Student: The target is a bacterial YdhG-like domain-containing protein, with this sequence: MNASLIIDDIIANLADWRGIMFASIRRIIHDADSEIIEELKWMGTPVWSHNGIVCLAKAFKDKVKITFPNGASLSDPNKIFNAELGGKQWRAIDIYKDDKINENSLKMLIQSTVNYNSAKLKAGKTKGTIKNKSSK

The starting binder is this nanobody: QVQLVESGGGLVQAGGSLRLSCAASGFTHEPDVLAWYRQAPGKEREWVAAIYVKRGVIKYADSVKGRFTISRDNAKNTVYLQMNSLKPEDTAVYYCYVISKGDYWGQGTQVTVSA

The predicted pose of the binder on its target:
Amino acid sequence: MNASLIIDDIIANLADWRGIMFASIRRIIHDADSEIIEELKWMGTPVWSHNGIVCLAKAFKDKVKITFPNGASLSDPNKIFNAELGGKQWRAIDIYKDDKINENSLKMLIQSTVNYNSAKLKAGKTKGTIKNKSSK
Amino acid sequence: QVQLVESGGGLVQAGGSLRLSCAASGFTHEPDVLAWYRQAPGKEREWVAAIYVKRGVIKYADSVKGRFTISRDNAKNTVYLQMNSLKPEDTAVYYCYVISKGDYWGQGTQVTVSA
């Protein structure tokens, strides 16, 4: 099953402004990092990954939501996260009809998540190698 | 370097037809989305029609279904909007919109439909 082809279908099957918005979000994500791959998780949710999940997106009746599972660990000085703010780790951006995407801010968040994932992966490999042998 | 130039607008009586064109230049990649939007005086810009290029899927706003047809000519890098059975409510500035390696808007072309 090719995740990118299914995401093409998800976007094209939206009958309104959400399809255009979702396509723009997808383009911005890939412009931010050329090594990002597309996946499907949680029974068909589009996911963008580089050394772990970067973000996921879903269209709702009145909005498109971009969710960052590690969002609480990112610097967000421009406060573009506007949803899931009480969450332990997850943060989100809810985008409503007529909203404009701040493309540069979104790209910066994507790049920050990739850097976070890469740093966490490297730290985990060092700690995981030692701890796996110790704890098991 | 990327440019979108709309043409074909004008004044037309209700029930008439117009064909809008959007000439695209400067694109180095196949577009993901080709679309038309419109903005009536005092209103927000609204989506009218789209082609999702990779899947060949065409979608229309409910207000224009059966009356408007979006199409493209790849050889001329041109997107069209055929507008039939025009109503005064269709009066607006019509904008071409393309998603490719960026989101691009044309300058718009005025369509005025008289009663």

How does it sit?

Tutor: All structures and binding outcomes here are computed predictions, not measurements. Numbering is sequential along each chain, with no antibody scheme.

The nanobody covers two helices and the loop between them. In CDR2, Lys54 and Arg55 form salt bridges with target Asp8 and Asp9, Val57 and Lys59 rest on Ala12 and Asn13, and Tyr52 reaches both helices. In CDR3, Tyr97, Ile99 and Asp103 meet the second helix, from Ile20 to Arg27. Framework Trp47 lies against the loop's Ala15 and Asp16, and framework Glu44 sits near a like charge, target Asp98.

Student: What does the replacement Y97V do in CDR3?

Tutor: Predicted affinity decreases. Tyr97 packs against target Ile20, whereas valine keeps no steady contact, probably because it is too short. Binder Ile99 also loses target Ala23, though Lys59 picks up Ala15. The starting design remains the baseline, the best so far.

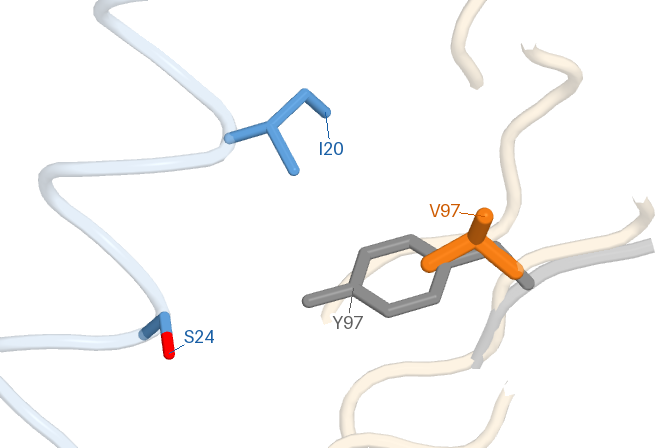
Y97V beside target Ile20 and Ser24, with the old side chain gray, the new one orange and target residues blue. Here and below, any dashes link polar atoms that lie close in one sampled model; the description keeps to bonds found in a majority of the models.

Student: And Y97H, which keeps a ring there?

Tutor: Predicted binding is much weaker, and the mutant cannot be placed confidently on the target. Histidine is smaller and more polar than tyrosine, so it may cover the hydrophobic Ile20 poorly.

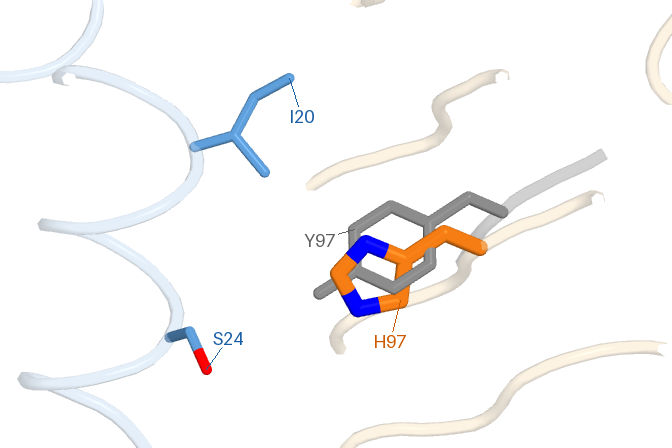
Y97H with target Ile20 and Ser24.

Student: What about I99P, further along CDR3?

Tutor: Predicted affinity falls sharply, with no reliable pose. Ile99 lies against target Ala23, Ser24 and Arg27. Proline has less reach and restricts the backbone, and either could disturb that fit.

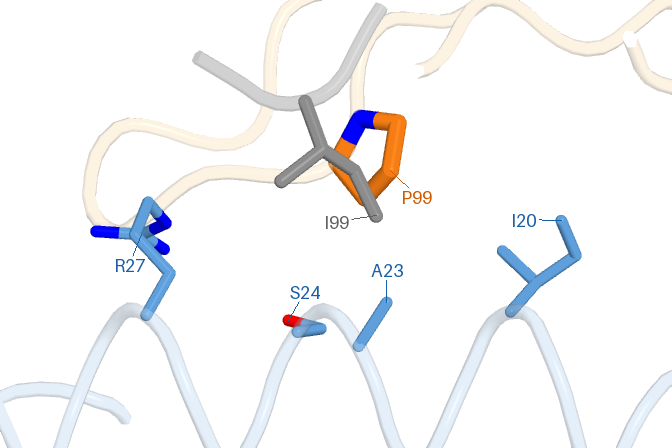
I99P laid onto the baseline's pose, with target Ile20, Ala23, Ser24 and Arg27.

Student: How does D103G fare?

Tutor: It is far inferior by the score, and its position on the target is uncertain. Binder Asp103 makes a hydrogen bond to target Ser24 and a salt bridge with Arg27. Glycine has no side chain to supply either, which likely explains the loss.

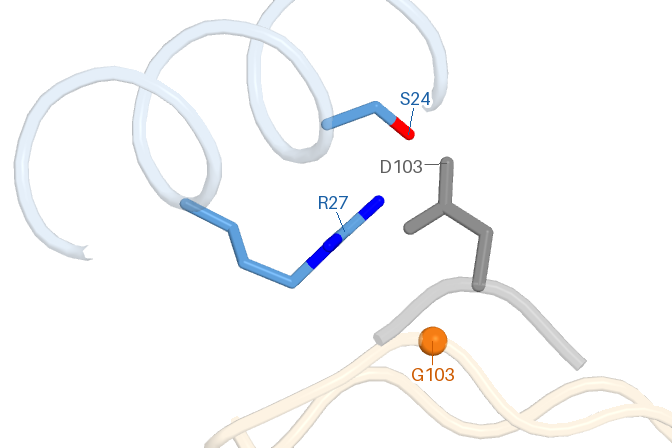
D103G with target Ser24 and Arg27.

Student: In CDR2, what happens with K54R?

Tutor: Predicted affinity increases, and this mutant becomes the baseline. Arginine keeps lysine's salt bridge with target Asp8, although it also comes near the positive Arg26. Its broad guanidinium group may pair better with the carboxylate, but the contacts alone do not explain the gain.

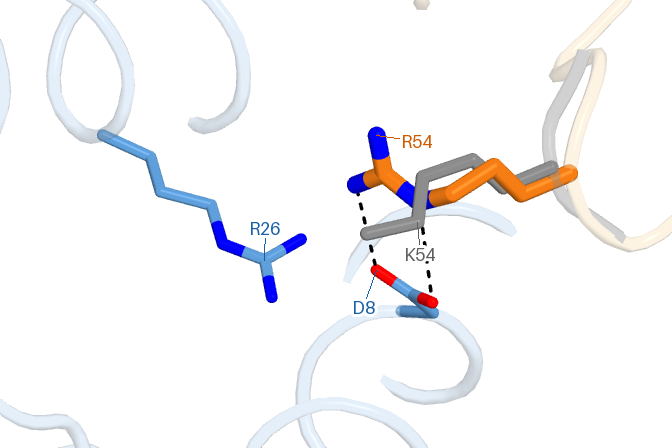
K54R with target Asp8 and Arg26.

Student: And V57K, in the same loop?

Tutor: Predicted binding is stronger, so Lys57 joins Arg54 in the baseline. Valine only packs on target Ala12. Lysine keeps that contact and adds a hydrogen bond to Asn13, plausibly because it combines a hydrocarbon stem with a polar tip. Elsewhere, binder Arg54 now packs against Asp8, and Glu44 is no longer close to the charge of target Asp98. Both may help.

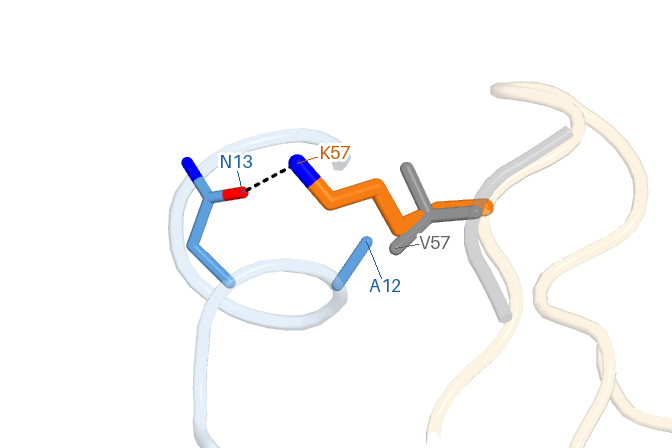
V57K with target Ala12 and Asn13.

Student: What does R55H do?

Tutor: Predicted affinity decreases greatly. Arg55 lies against target Asp8 and Asp9 and forms a salt bridge with Asp9. Histidine hydrogen-bonds to Asp9 and packs on it and Ala12, but the salt bridge is gone, and neither it nor binder Arg54 packs on Asp8. A mostly neutral ring seems a poor substitute for a positive charge here.

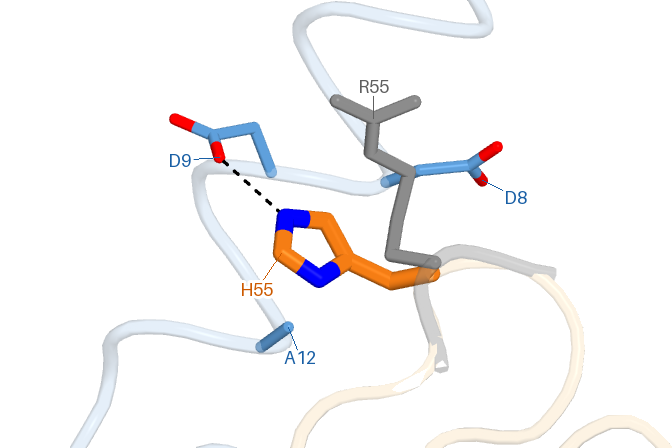
R55H with target Asp8, Asp9 and Ala12.

Student: What about Y52K, also in CDR2?

Tutor: Predicted binding is far weaker, and no dependable pose emerges. In the baseline, Tyr52 rests on target Ile11, Ala12, Gly19 and Ile20 and hydrogen-bonds to the backbone of Ile20. A flexible, charged lysine probably suits that largely nonpolar patch badly.

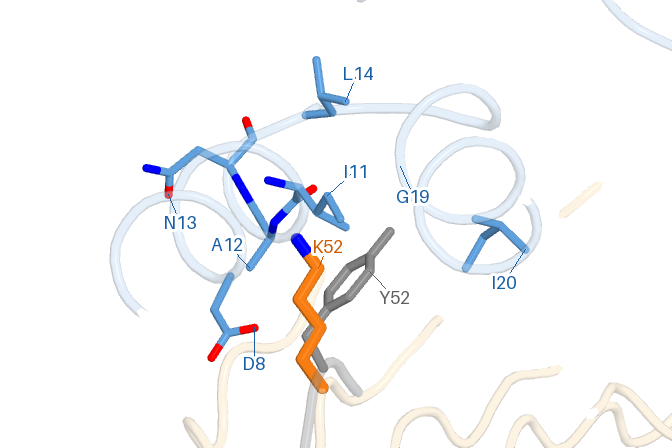
Y52K laid onto the baseline's pose, with target Asp8, Ile11, Ala12, Asn13, Leu14, Gly19 and Ile20.

Student: Back in CDR3, how does I99T compare?

Tutor: Predicted affinity falls steeply, and the binding geometry is unresolved. Threonine branches like isoleucine but is smaller and polar. Together with the proline mutant, this suggests that target Ala23, Ser24 and the stem of Arg27 need isoleucine's hydrophobic bulk.

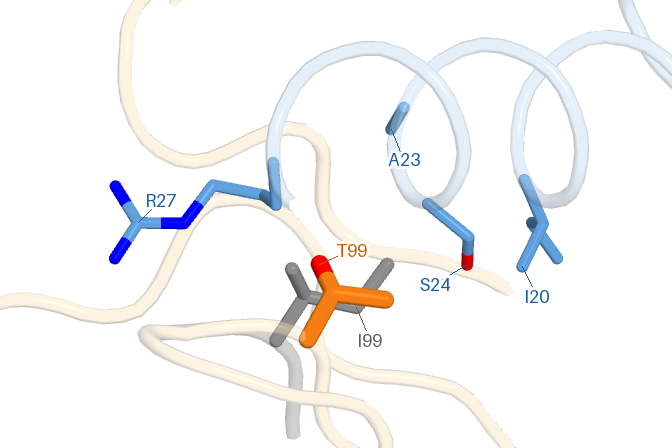
I99T with target Ile20, Ala23, Ser24 and Arg27.

Student: What happens with A35W in CDR1?

Tutor: The mutant is far inferior by the score and has no trustworthy placement. Ala35 only grazes target Ile20. Tryptophan may be too large for that space, crowding the target or neighboring binder residues, though without a pose that is conjecture.

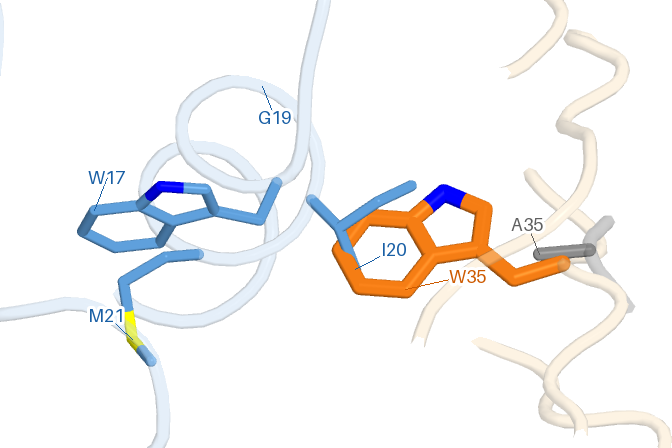
A35W laid onto the baseline's pose, with target Trp17, Gly19, Ile20 and Met21.

Student: And R55S in CDR2?

Tutor: Predicted affinity decreases. Serine just brushes target Asp8, Asp9 and Ala12, giving up arginine's packing and salt bridge. Binder Lys59 also loses Asn13, and Glu44 is again near target Asp98. Both replacements at 55 point to a need for positive charge, but the contacts do not say why histidine fares worse than serine.

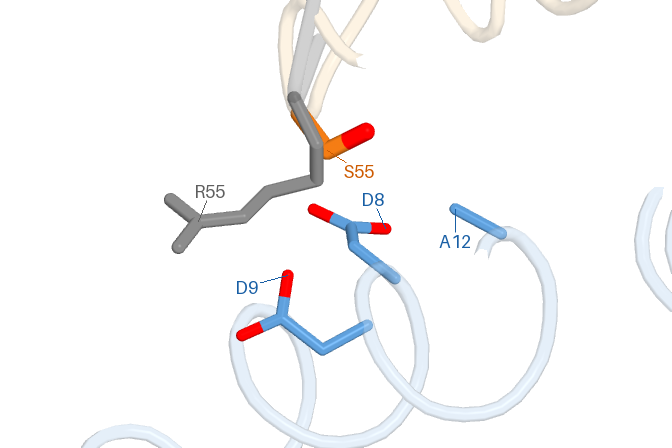
R55S with target Asp8, Asp9 and Ala12.

Student: What does Y97D do in CDR3?

Tutor: Predicted binding is much weaker, with no convincing pose. A short, charged side chain replaces the ring that lies on target Ile20. Burying a carboxylate against a hydrophobic residue would be costly, which may add to the loss of packing.

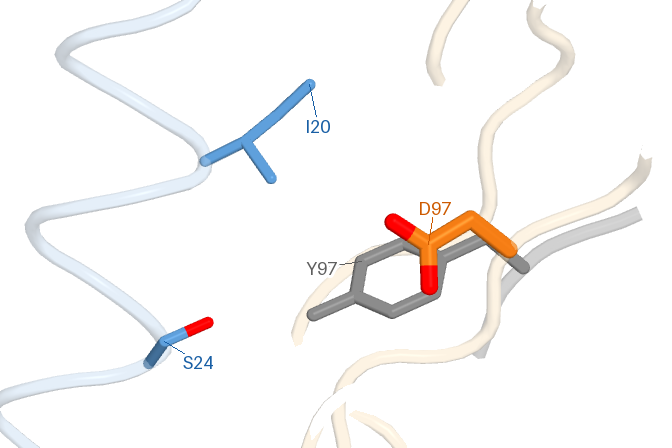
Y97D with target Ile20 and Ser24.

Student: How about R54Q in CDR2?

Tutor: Predicted affinity falls a long way. Arg54 packs and forms a salt bridge with target Asp8, while glutamine hardly reaches it. Binder Glu44 also returns to the vicinity of Asp98. Removing the like charge near target Arg26 does not compensate, so the pairing with Asp8, which lysine also provides, appears to matter more.

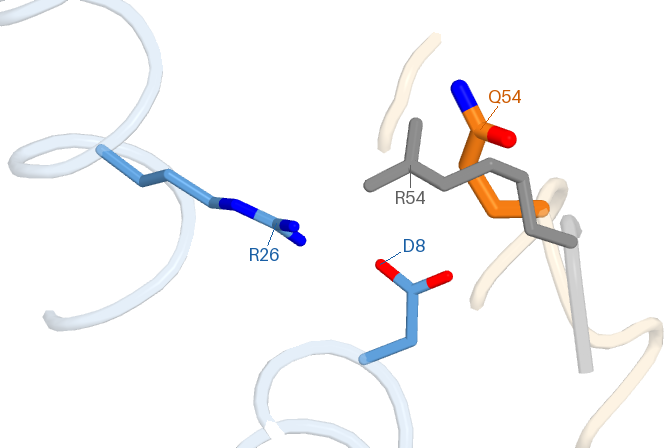
R54Q with target Asp8 and Arg26.

Student: And D103N, which keeps the shape but removes the charge?

Tutor: Predicted affinity decreases sharply. Binder Asn103 loses both the hydrogen bond to target Ser24 and the salt bridge with Arg27, and instead hydrogen-bonds to the target's Glu103. Taken with the glycine mutant, this suggests that the negative charge is what counts.

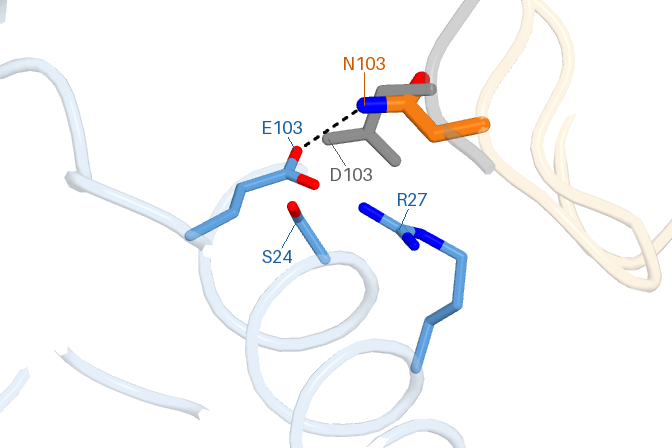
D103N with target Ser24, Arg27 and Glu103.

Student: What about Y52L in CDR2?

Tutor: It is far inferior by the score, and the complex cannot be modeled with confidence. Leucine is hydrophobic, but lacks the flat ring that spans target Ile11, Ala12, Gly19 and Ile20, and its side chain cannot hydrogen-bond to the Ile20 backbone. Since lysine also loses, tyrosine's shape, its hydroxyl or both seem to matter.

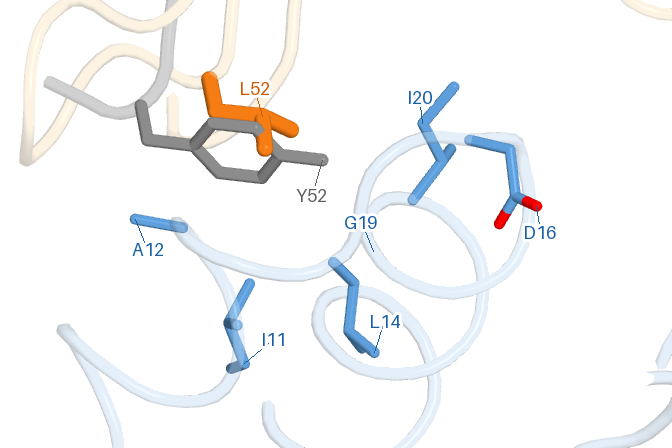
Y52L with target Ile11, Ala12, Leu14, Asp16, Gly19 and Ile20.

Student: How does Y97A fare in CDR3?

Tutor: Predicted binding is far weaker, and the pose is again uncertain. A methyl group is unlikely to reach target Ile20 as tyrosine does. Every replacement at 97 is smaller than tyrosine and loses, with valine losing least, which fits a preference for a large, mostly nonpolar side chain.

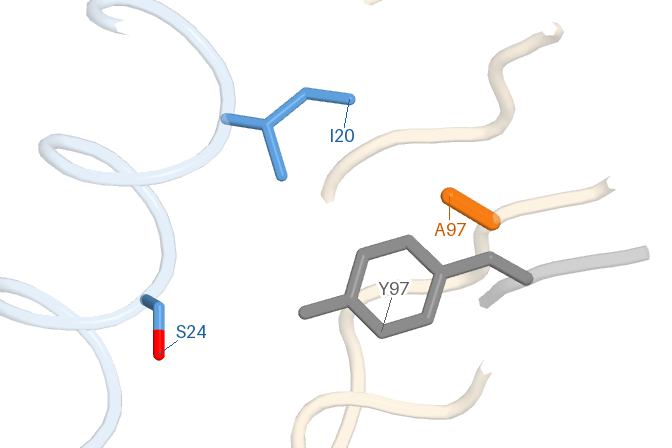
Y97A with target Ile20 and Ser24.

Student: What does K59H do in CDR2?

Tutor: Predicted affinity rises, making this mutant the baseline. Lys59 rests on target Asn13, whereas histidine hydrogen-bonds to the backbone of Ala12 and packs on Ala15. A compact ring with a hydrogen-bond donor may fit well where the helix gives way to the loop. The gain comes even though binder Tyr52 loses its packing on Ile20, and Arg54 its packing on Asp8.

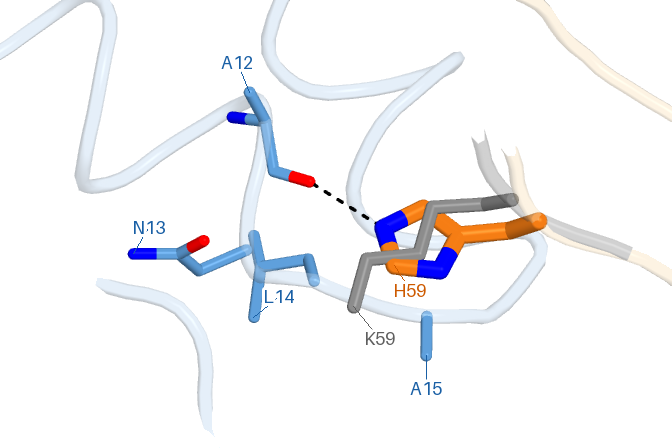
K59H with target Ala12, Asn13, Leu14 and Ala15.

Student: Which design is best overall?

Tutor: The one carrying K54R, V57K and K59H. Its predicted binding is far stronger than the starting design's, and its interface is modeled with confidence. Its sequence is: QVQLVESGGGLVQAGGSLRLSCAASGFTHEPDVLAWYRQAPGKEREWVAAIYVRRGKIHYADSVKGRFTISRDNAKNTVYLQMNSLKPEDTAVYYCYVISKGDYWGQGTQVTVSA

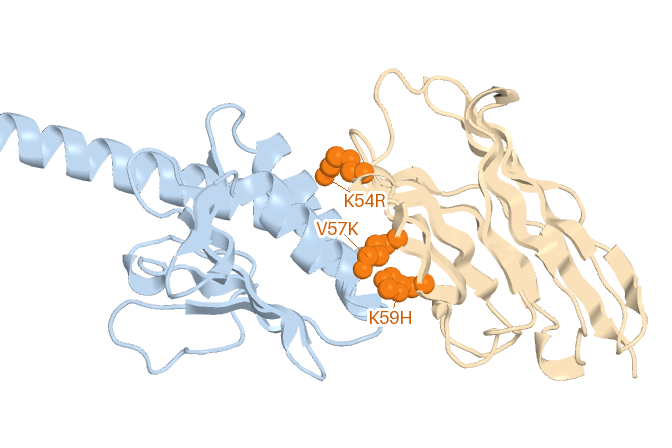
The whole final complex, with the target pale blue, the binder pale orange and the side chains that differ from the start as orange spheres.

Student: So what does this target want from a binder?

Tutor: The predictions favor complementary charges at both ends of the site. Arginines at binder positions 54 and 55 pair with target Asp8 and Asp9, and binder Asp103 meets target Arg27 and Ser24.

Between them, the predictions favor tyrosine at 52 across target Ile11, Ala12 and Gly19, with a hydrogen bond to the Ile20 backbone. They also favor tyrosine at 97 on Ile20, and isoleucine at 99 against Ala23, Ser24 and Arg27. Near the end of the first helix, they favor side chains that both pack and hydrogen-bond: lysine at 57 for Ala12 and Asn13, and histidine at 59 for Ala12 and Ala15. Binder Trp47 and Glu44 also touch the target, but no mutant tests them.

The changes to avoid, by these predictions, are neutralizing 54, 55 or 103, putting smaller or more polar residues at 52, 97 or 99, and placing a side chain as bulky as tryptophan at 35.